Client: How does a small helical protein grip a surface where greasy side chains lie among polar groups and exposed backbone? My target is a carrier domain-containing protein from Bacillales, possibly just one domain of it, and my binder has 75 residues.

Target sequence: MMDFKQFCQLLSELTHVPHEKINESSSFRDDLGIDSLQMVNVYIQLSQRFAIGLEQWIGSADITTVGGVYHAMTRGGVQS

Starting binder: SLEALKEFLELLIKYKDMTEDEARAYAKNNPSLLRELRGLMIGSFGEEGARLTDQAIIDAFAKFVDKVRIKYNNQ

Modelled complex:
């Protein structure tokens, strides 16, 4: 269970964006300057790191902001 | 634009059985796939996506398909 602060640190490492610029409302493209290929790479790396399927991103309402990705990543809290 | 990004991810899953080399060759030899990929880049990222060369799109597609293949094969 990664808290949001830890998640922002991870994103900083994956994207090379200073963690000071990363907050819940940050848009990857408009606020953080993350291009289209980096966005796809972020989704794939998070899926690999946390063993979640890419379907998690496809089923989410918002994956273009840091908060959106965090919630999409943690939404799969299935009690199976 | 979010829908286009999700469609791109779905496309990666669709071709996840290809190796990087197979995906690269397939995209190079399939103009309709290249056109679809370019449309998805534009839909996802606007002008930034529109500036990608065919080679950059082919390379990205192949690398991402391979990453997805490895991820899903390790299940």
């Amino acid at each position: 269970m990664m808290d949001f602060k830890q998640f922002c640190q991870l994103l900083s490492e994956l994207t090379h964006v200073p963690h000071e610029k990363i907050n819940e409302s940050s848009s990857f493209r408009d606020d953080l300057g993350i291009d289209s290929l980096q966005m796809v790479n972020v989704y794939i790396q998070l899926s690999q790191r946390f063993a979640i399927g890419l379907e998690q991103w496809i089923g989410s309402a918002d994956i273009t902001t840091v908060g959106g990705v965090y919630h999409a990543m943690t939404r799969g809290g299935v009690q199976s | 634009s979010l829908e286009a990004l999700k469609e791109f991810l779905e496309l990666l899953i669709k071709y996840k059985d290809m190796t990087e080399d197979e995906a690269r060759a397939y995209a190079k030899n399939n103009p309709s796939l290249l056109r679809e990929l370019r449309g998805l880049m534009i839909g996802s990222f606007g002008e930034e996506g529109a500036r990608l060369t065919d080679q950059a799109i082919i390379d990205a597609f192949a690398k991402f398909v391979d990453k997805v293949r490895i991820k899903y094969n390790n299940q």

Consultant: It has to cover nonpolar surface while compensating any polar groups it takes away from water. All structures and binding outcomes here are computed, with no experiment behind them. Each candidate is compared with the working design, meaning the best so far.

Client: Which direction does binding move with Phe45→Met in the binder?

Consultant: Downward, by prediction. Phe45, in the binder's third helix, rests against target Ser36 and hydrogen-bonds through its backbone to target Arg29. The methionine candidate has no reliably modelled position on the target, so the cause is unclear. The start remains the working design.

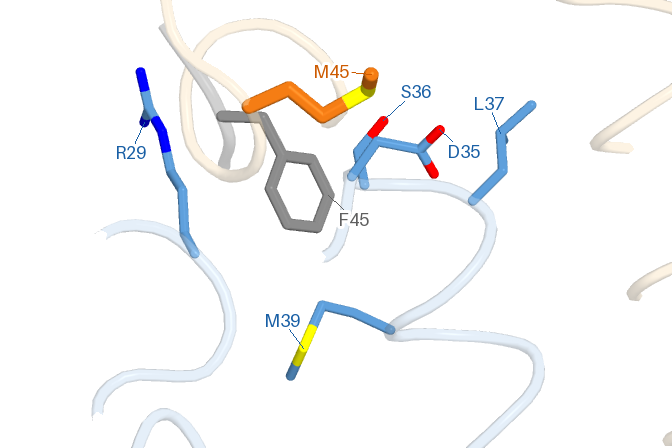
Phe45→Met overlaid on the earlier pose, with the old side chain gray, the new one orange, and target residues including Arg29 and Ser36 blue. Each close-up shows one of several predicted models, with close polar atoms joined by dashes; some don't hold up in repeat predictions, and the text doesn't count them.

Client: Briefly, what about Glu10→Val and binding?

Consultant: It is predicted to impair it. Glu10, in the binder's first helix, lies against target Ile58, while the valine candidate cannot be placed with confidence. Valine is short and branches next to the backbone, so it may offer less reach and less support for the helix.

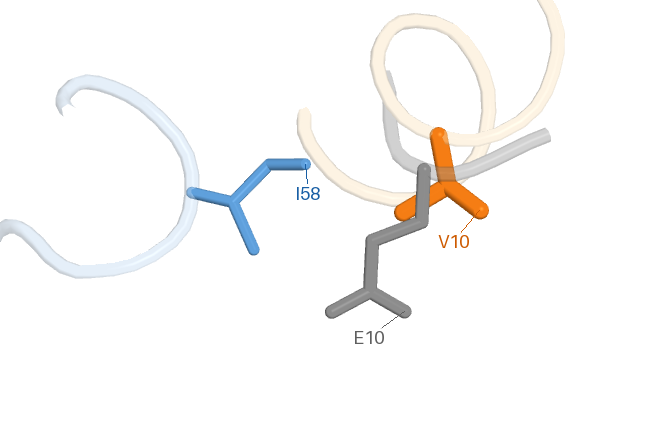
Glu10→Val beside target Ile58.

Client: Might the Lys71→Leu candidate be expected to bind more poorly?

Consultant: No, it is expected to bind far better. Lys71, in the binder's fifth helix, touches target Ser47, Gln48 and Ala51. Leucine keeps the first two and trades Ala51 for target Leu54. The likely benefit is a compact nonpolar side chain meeting another leucine, with no charge to accommodate. This becomes the working design.

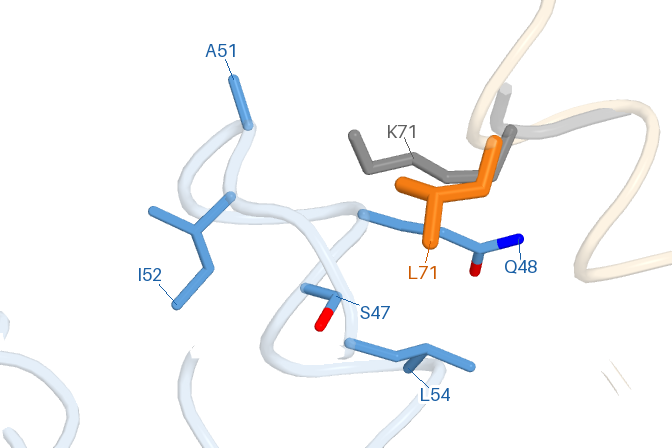
Lys71→Leu among target Ser47, Gln48, Ala51 and Leu54.

Client: Does Leu9→Lys make this a weaker binder?

Consultant: Yes, far weaker in the prediction. Leu9, in the binder's first helix, nestles against target Tyr43, Trp57 and Ile58. With lysine, no dependable arrangement emerges. Burying a charge among aromatic and aliphatic groups is costly, which plausibly contributes.

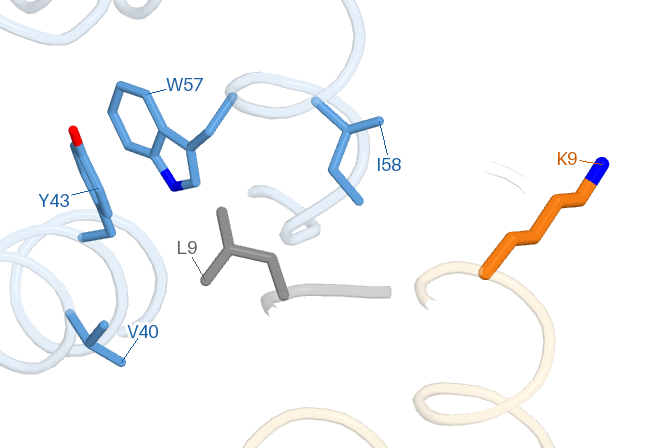
Leu9→Lys overlaid on the earlier pose, near target Tyr43, Trp57 and Ile58.

Client: What is the expected outcome of Leu9→Gln relative to the working design?

Consultant: Likely much impaired. Again the complex is too uncertain to show what replaces leucine's contacts with target Tyr43, Trp57 and Ile58. Glutamine is neutral, so charge alone cannot explain both results. This patch seems to disfavor polar side chains more generally.

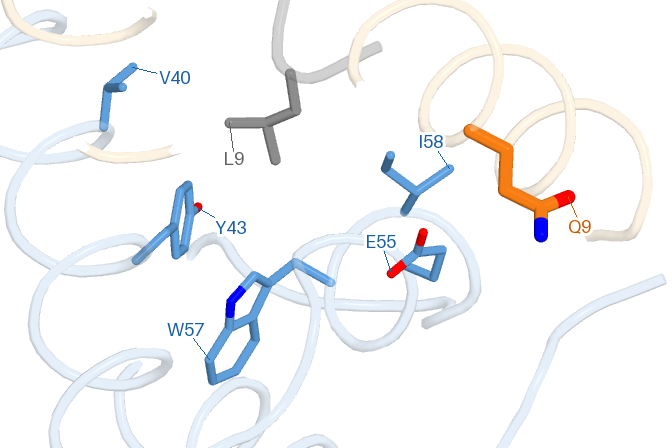
Leu9→Gln overlaid on the earlier pose, near target Tyr43, Trp57 and Ile58.

Client: Which way does binding move with Leu71→Met?

Consultant: Predicted binding goes down. Methionine meets the same target residues as leucine, Ser47, Gln48 and Leu54, and binder Gln75 even gains a contact with target Ala51. The contacts therefore don't explain the drop, though holding a more flexible chain still may carry a cost. Leucine stays.

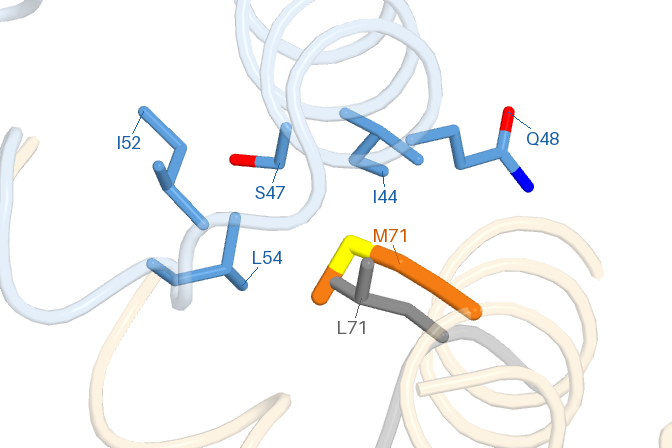
Leu71→Met beside target Ser47, Gln48 and Leu54.

Client: In brief, what does Phe64→Leu do to binding?

Consultant: It impairs it, as modelled. The ring of Phe64, in the binder's fifth helix, spans target Leu37, Val40, Asn41 and Ile44. Leucine retains only Val40, and binder Leu5 loses its contact with target Tyr43. Those losses accompany the decline, but they need not be its cause.

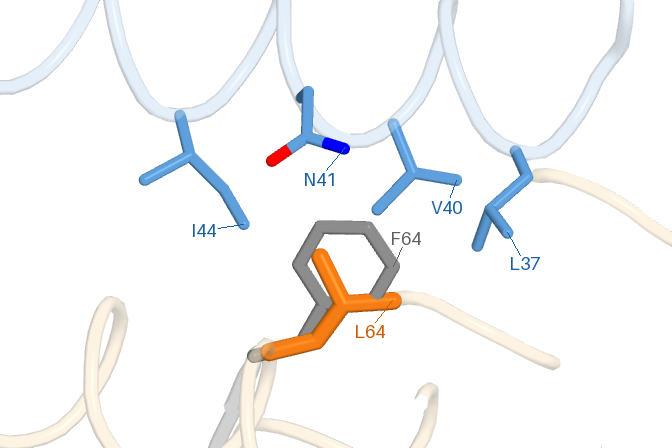
Phe64→Leu facing target Leu37, Val40, Asn41 and Ile44.

Client: Might Leu9→Ile be expected to give poorer binding?

Consultant: Yes, poorer binding is expected. The binder sits differently, and isoleucine meets target Val40 instead of Tyr43, Trp57 and Ile58. Isoleucine is about as greasy as leucine but branches closer to the backbone, which suggests that shape matters here as well as polarity. The binder keeps Leu9.

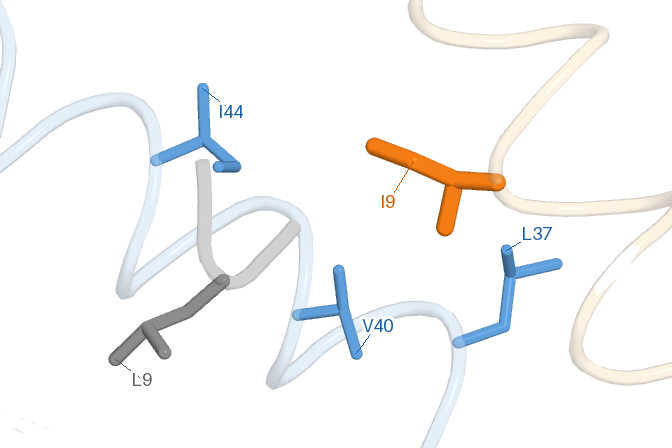
Leu9→Ile with the old binder overlaid on the new pose, near target Leu37, Val40 and Ile44.

Client: Does Leu12→Met weaken the binder's hold?

Consultant: Yes, according to the prediction. Leu12, in the binder's first helix, only grazes target Val40 and Ile44, whereas methionine settles against both. That added contact doesn't account for the result, and it shows that touching more of the target is no guarantee of a gain.

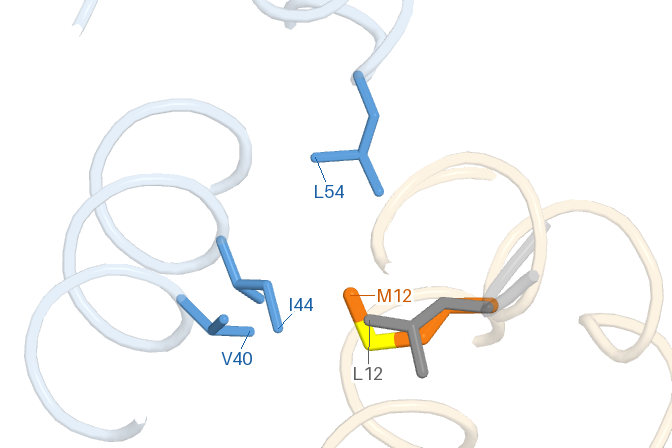
Leu12→Met near target Val40, Ile44 and Leu54.

Client: How is Phe64→Ser expected to compare with the working design?

Consultant: Binding is likely comparable. Serine merely brushes target Val40 and Ile44, giving up the ring's broad contact with those residues and with target Leu37 and Asn41. Since serine is tolerated and the larger leucine is not, lost coverage cannot explain the pair. The working design keeps Phe64.

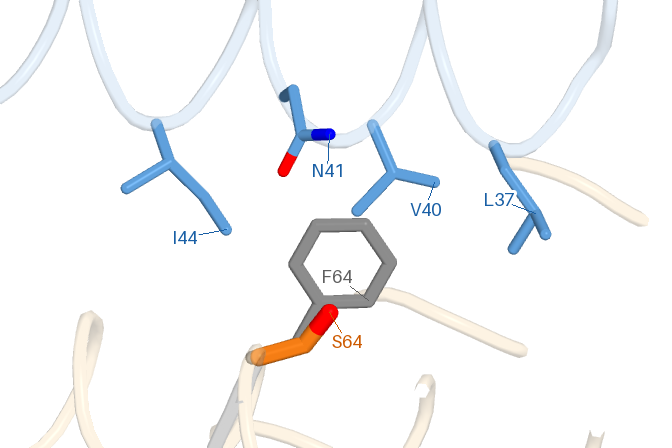
Phe64→Ser facing target Leu37, Val40, Asn41 and Ile44.

Client: In which direction does Glu10→Arg take binding?

Consultant: Upward, by prediction. Arginine leans on target Ile58 just as glutamate does, with no new partner to explain the gain. Both have longer, more helix-friendly side chains than valine, and arginine's extra reach or opposite charge may help further. Arg10 joins Leu71 in the working design.

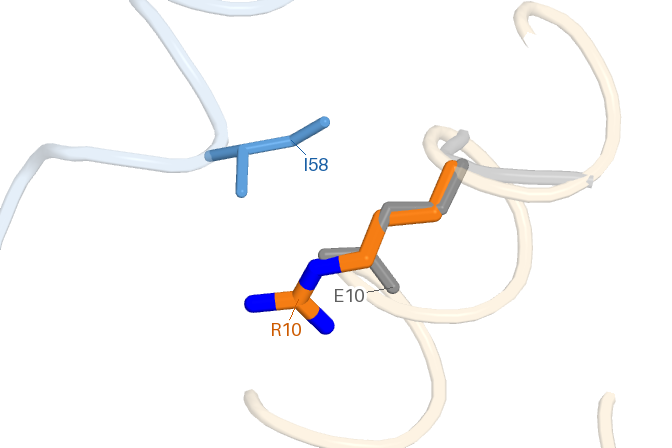
Glu10→Arg beside target Ile58.

Client: Briefly, Tyr72→Trp and binding?

Consultant: A large predicted loss. Tyr72, in the binder's fifth helix, hydrogen-bonds to the backbone of target Leu54 and to target Glu55, against which it also rests. Tryptophan makes neither bond and hardly reaches Glu55, while binder Val68 loses touch with target Ile44. The bulkier ring presumably cannot reproduce the geometry of tyrosine's hydroxyl.

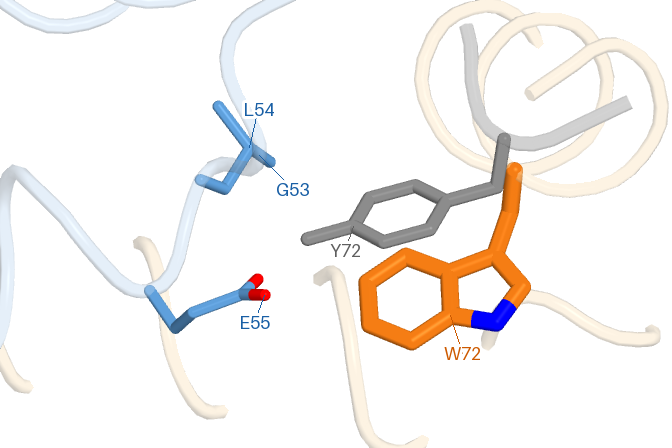
Tyr72→Trp beside target Gly53, Leu54 and Glu55.

Client: Would you expect the Tyr72→Asn candidate to bind more poorly?

Consultant: Yes, that is the prediction. Tyrosine's hydrogen bonds to target Leu54 and Glu55 disappear, and asparagine finds no lasting contact. Its amide can form hydrogen bonds, but the side chain is probably too short to deliver them here.

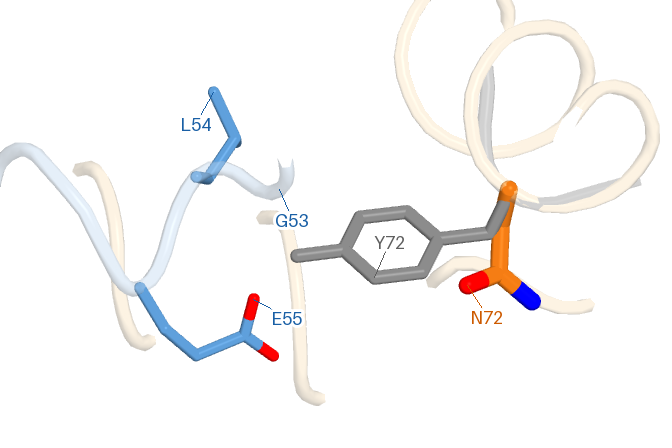
Tyr72→Asn beside target Gly53, Leu54 and Glu55.

Client: Does Tyr72→Asp make it a weaker binder?

Consultant: Yes, computed binding is far weaker. Like asparagine, aspartate loses tyrosine's bonds and makes no consistent contact. It also brings a negative charge to a position facing target Glu55, and repulsion could explain the larger penalty. The binder keeps Tyr72.

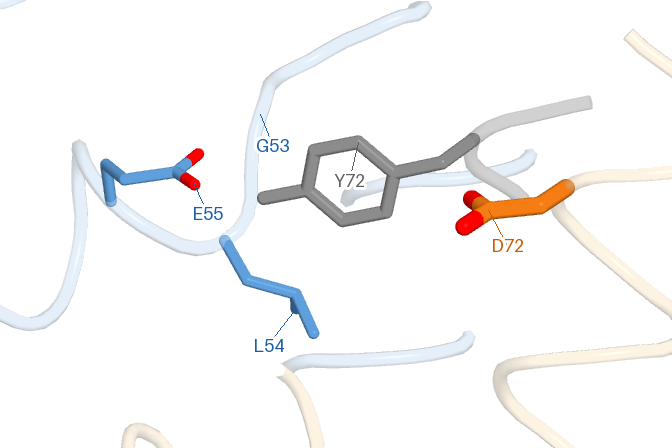
Tyr72→Asp beside target Gly53, Leu54 and Glu55.

Client: What outcome is expected for Phe45→Met in the present working design?

Consultant: Likely improved binding. Here binder Phe45 lies against target Asp35, Ser36 and Met39, and methionine shifts to target Leu37. Binder Met41 also gains Leu37 as binder Ala60 loses it. Meanwhile binder Leu9 picks up target Val40, and the backbone of binder Ser44 bonds to target Ser36.

The same change is unfavorable in the starting binder, so its value appears to depend on context, perhaps on how the binder sits with Arg10 and Leu71 present. Met45 is carried forward.

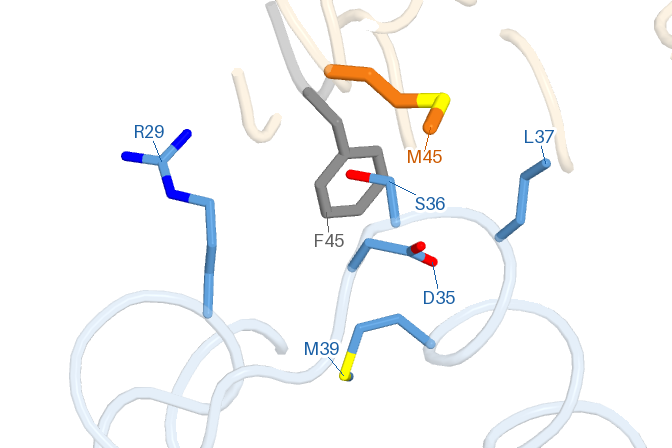
Phe45→Met among target Asp35, Ser36, Leu37 and Met39.

Client: Which way does binding go with Ser44→Met?

Consultant: Up, as modelled. In the binder's third helix, Ser44 offers a backbone hydrogen bond to target Ser36. Methionine keeps it, adds another from its backbone to target Arg29, and presses against Ser36. Since these bonds come from the main chain, the side chain may help through packing and by steadying the helix. Met44 enters the working design.

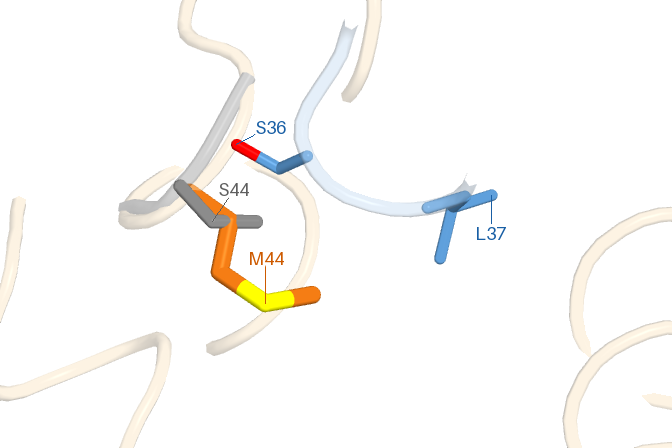
Ser44→Met beside target Ser36 and Leu37.

Client: In short, what does Tyr72→Asn do in this background?

Consultant: It impairs predicted binding here too. Tyrosine still bonds to target Glu55 and the backbone of target Leu54, and asparagine still has no stable partner. The changes in the binder's third helix do not seem to make those bonds dispensable.

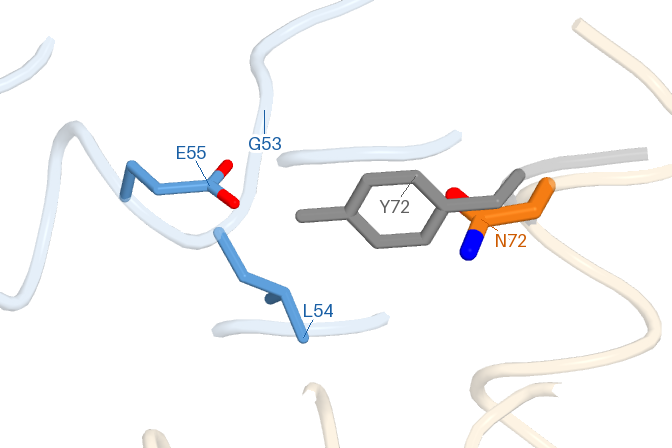
Tyr72→Asn near target Gly53, Leu54 and Glu55.

Client: Might Leu71→Tyr be expected to bind less well?

Consultant: Yes, weaker binding is expected. Tyrosine keeps target Ser47 and Gln48, touches target Gly53, and hydrogen-bonds to the backbone of target Ile52 and Gly53. Elsewhere, binder Phe8 gains target Leu37, and binder Tyr72 settles against target Leu54. Position 71 itself loses Leu54, which may matter, although methionine keeps that contact and also falls short. Leucine's particular fit seems preferred, and it stays.

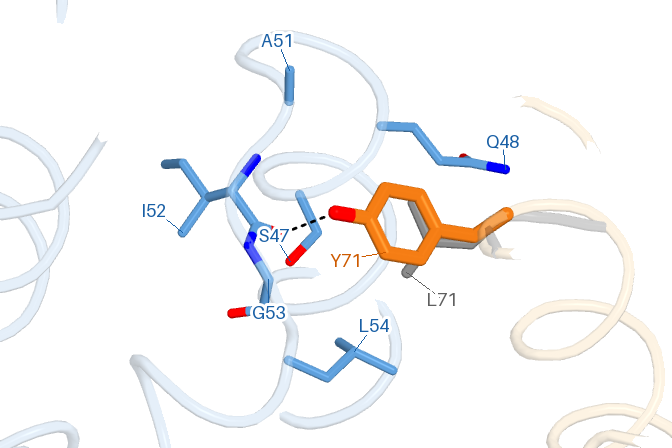
Leu71→Tyr among target Ser47, Gln48, Ile52, Gly53 and Leu54.

Client: Does Leu2→Pro make this a weaker binder?

Consultant: No, predicted binding is about the same. Binder Leu2 touches target Ile63, while proline meets target Thr64. Binder Lys6 picks up Ile63, and binder Leu9 loses target Val40. Proline is often tolerated at the start of a helix, which may explain the lack of a penalty. The change is not kept.

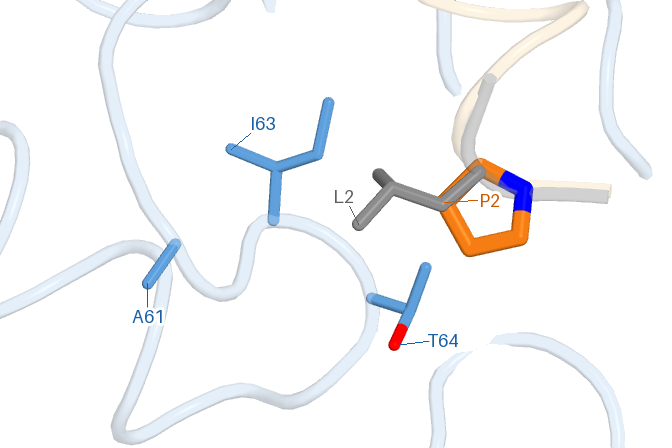
Leu2→Pro near target Ala61, Ile63 and Thr64.

Client: Which design comes out best overall?

Consultant: The one combining Glu10→Arg, Ser44→Met, Phe45→Met and Lys71→Leu. It is predicted to bind far better than the start, and its interface is modelled with confidence.

Final binder: SLEALKEFLRLLIKYKDMTEDEARAYAKNNPSLLRELRGLMIGMMGEEGARLTDQAIIDAFAKFVDKVRILYNNQ

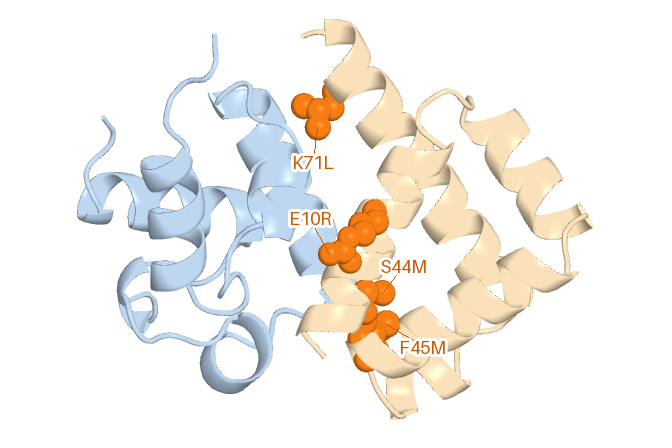
The whole final complex, with the target pale blue, the binder pale orange, and the side chains that differ from the start as orange spheres.

Client: So what does this target want from a binder?

Consultant: The predictions favor well-fitted nonpolar side chains bordered by hydrogen bonds. The clearest preferences are binder Leu9 against target Val40, Tyr43 and Ile58, binder Leu71 against target Ser47, Gln48 and Leu54, and binder Tyr72 bonding to target Glu55 and the Leu54 backbone. They also favor binder Arg10 beside target Ile58 and, with Arg10 and Leu71 in place, methionines at binder positions 44 and 45 near target Ser36 and Leu37.

Binder Phe8, Ile13 and Val68 add packing, and binder Lys6 and Lys67 add hydrogen bonds, though no candidate tests them. Binder position 2 accepts proline, and position 64 accepts serine but not leucine.

On the binder, the predictions argue against polar residues or isoleucine at 9, valine at 10, methionine at 12, and lysine, methionine or tyrosine at 71. At 72 they disfavor both a bulkier ring and short polar side chains, especially an acidic one. Throughout, fit appears to count for more than simply adding contacts.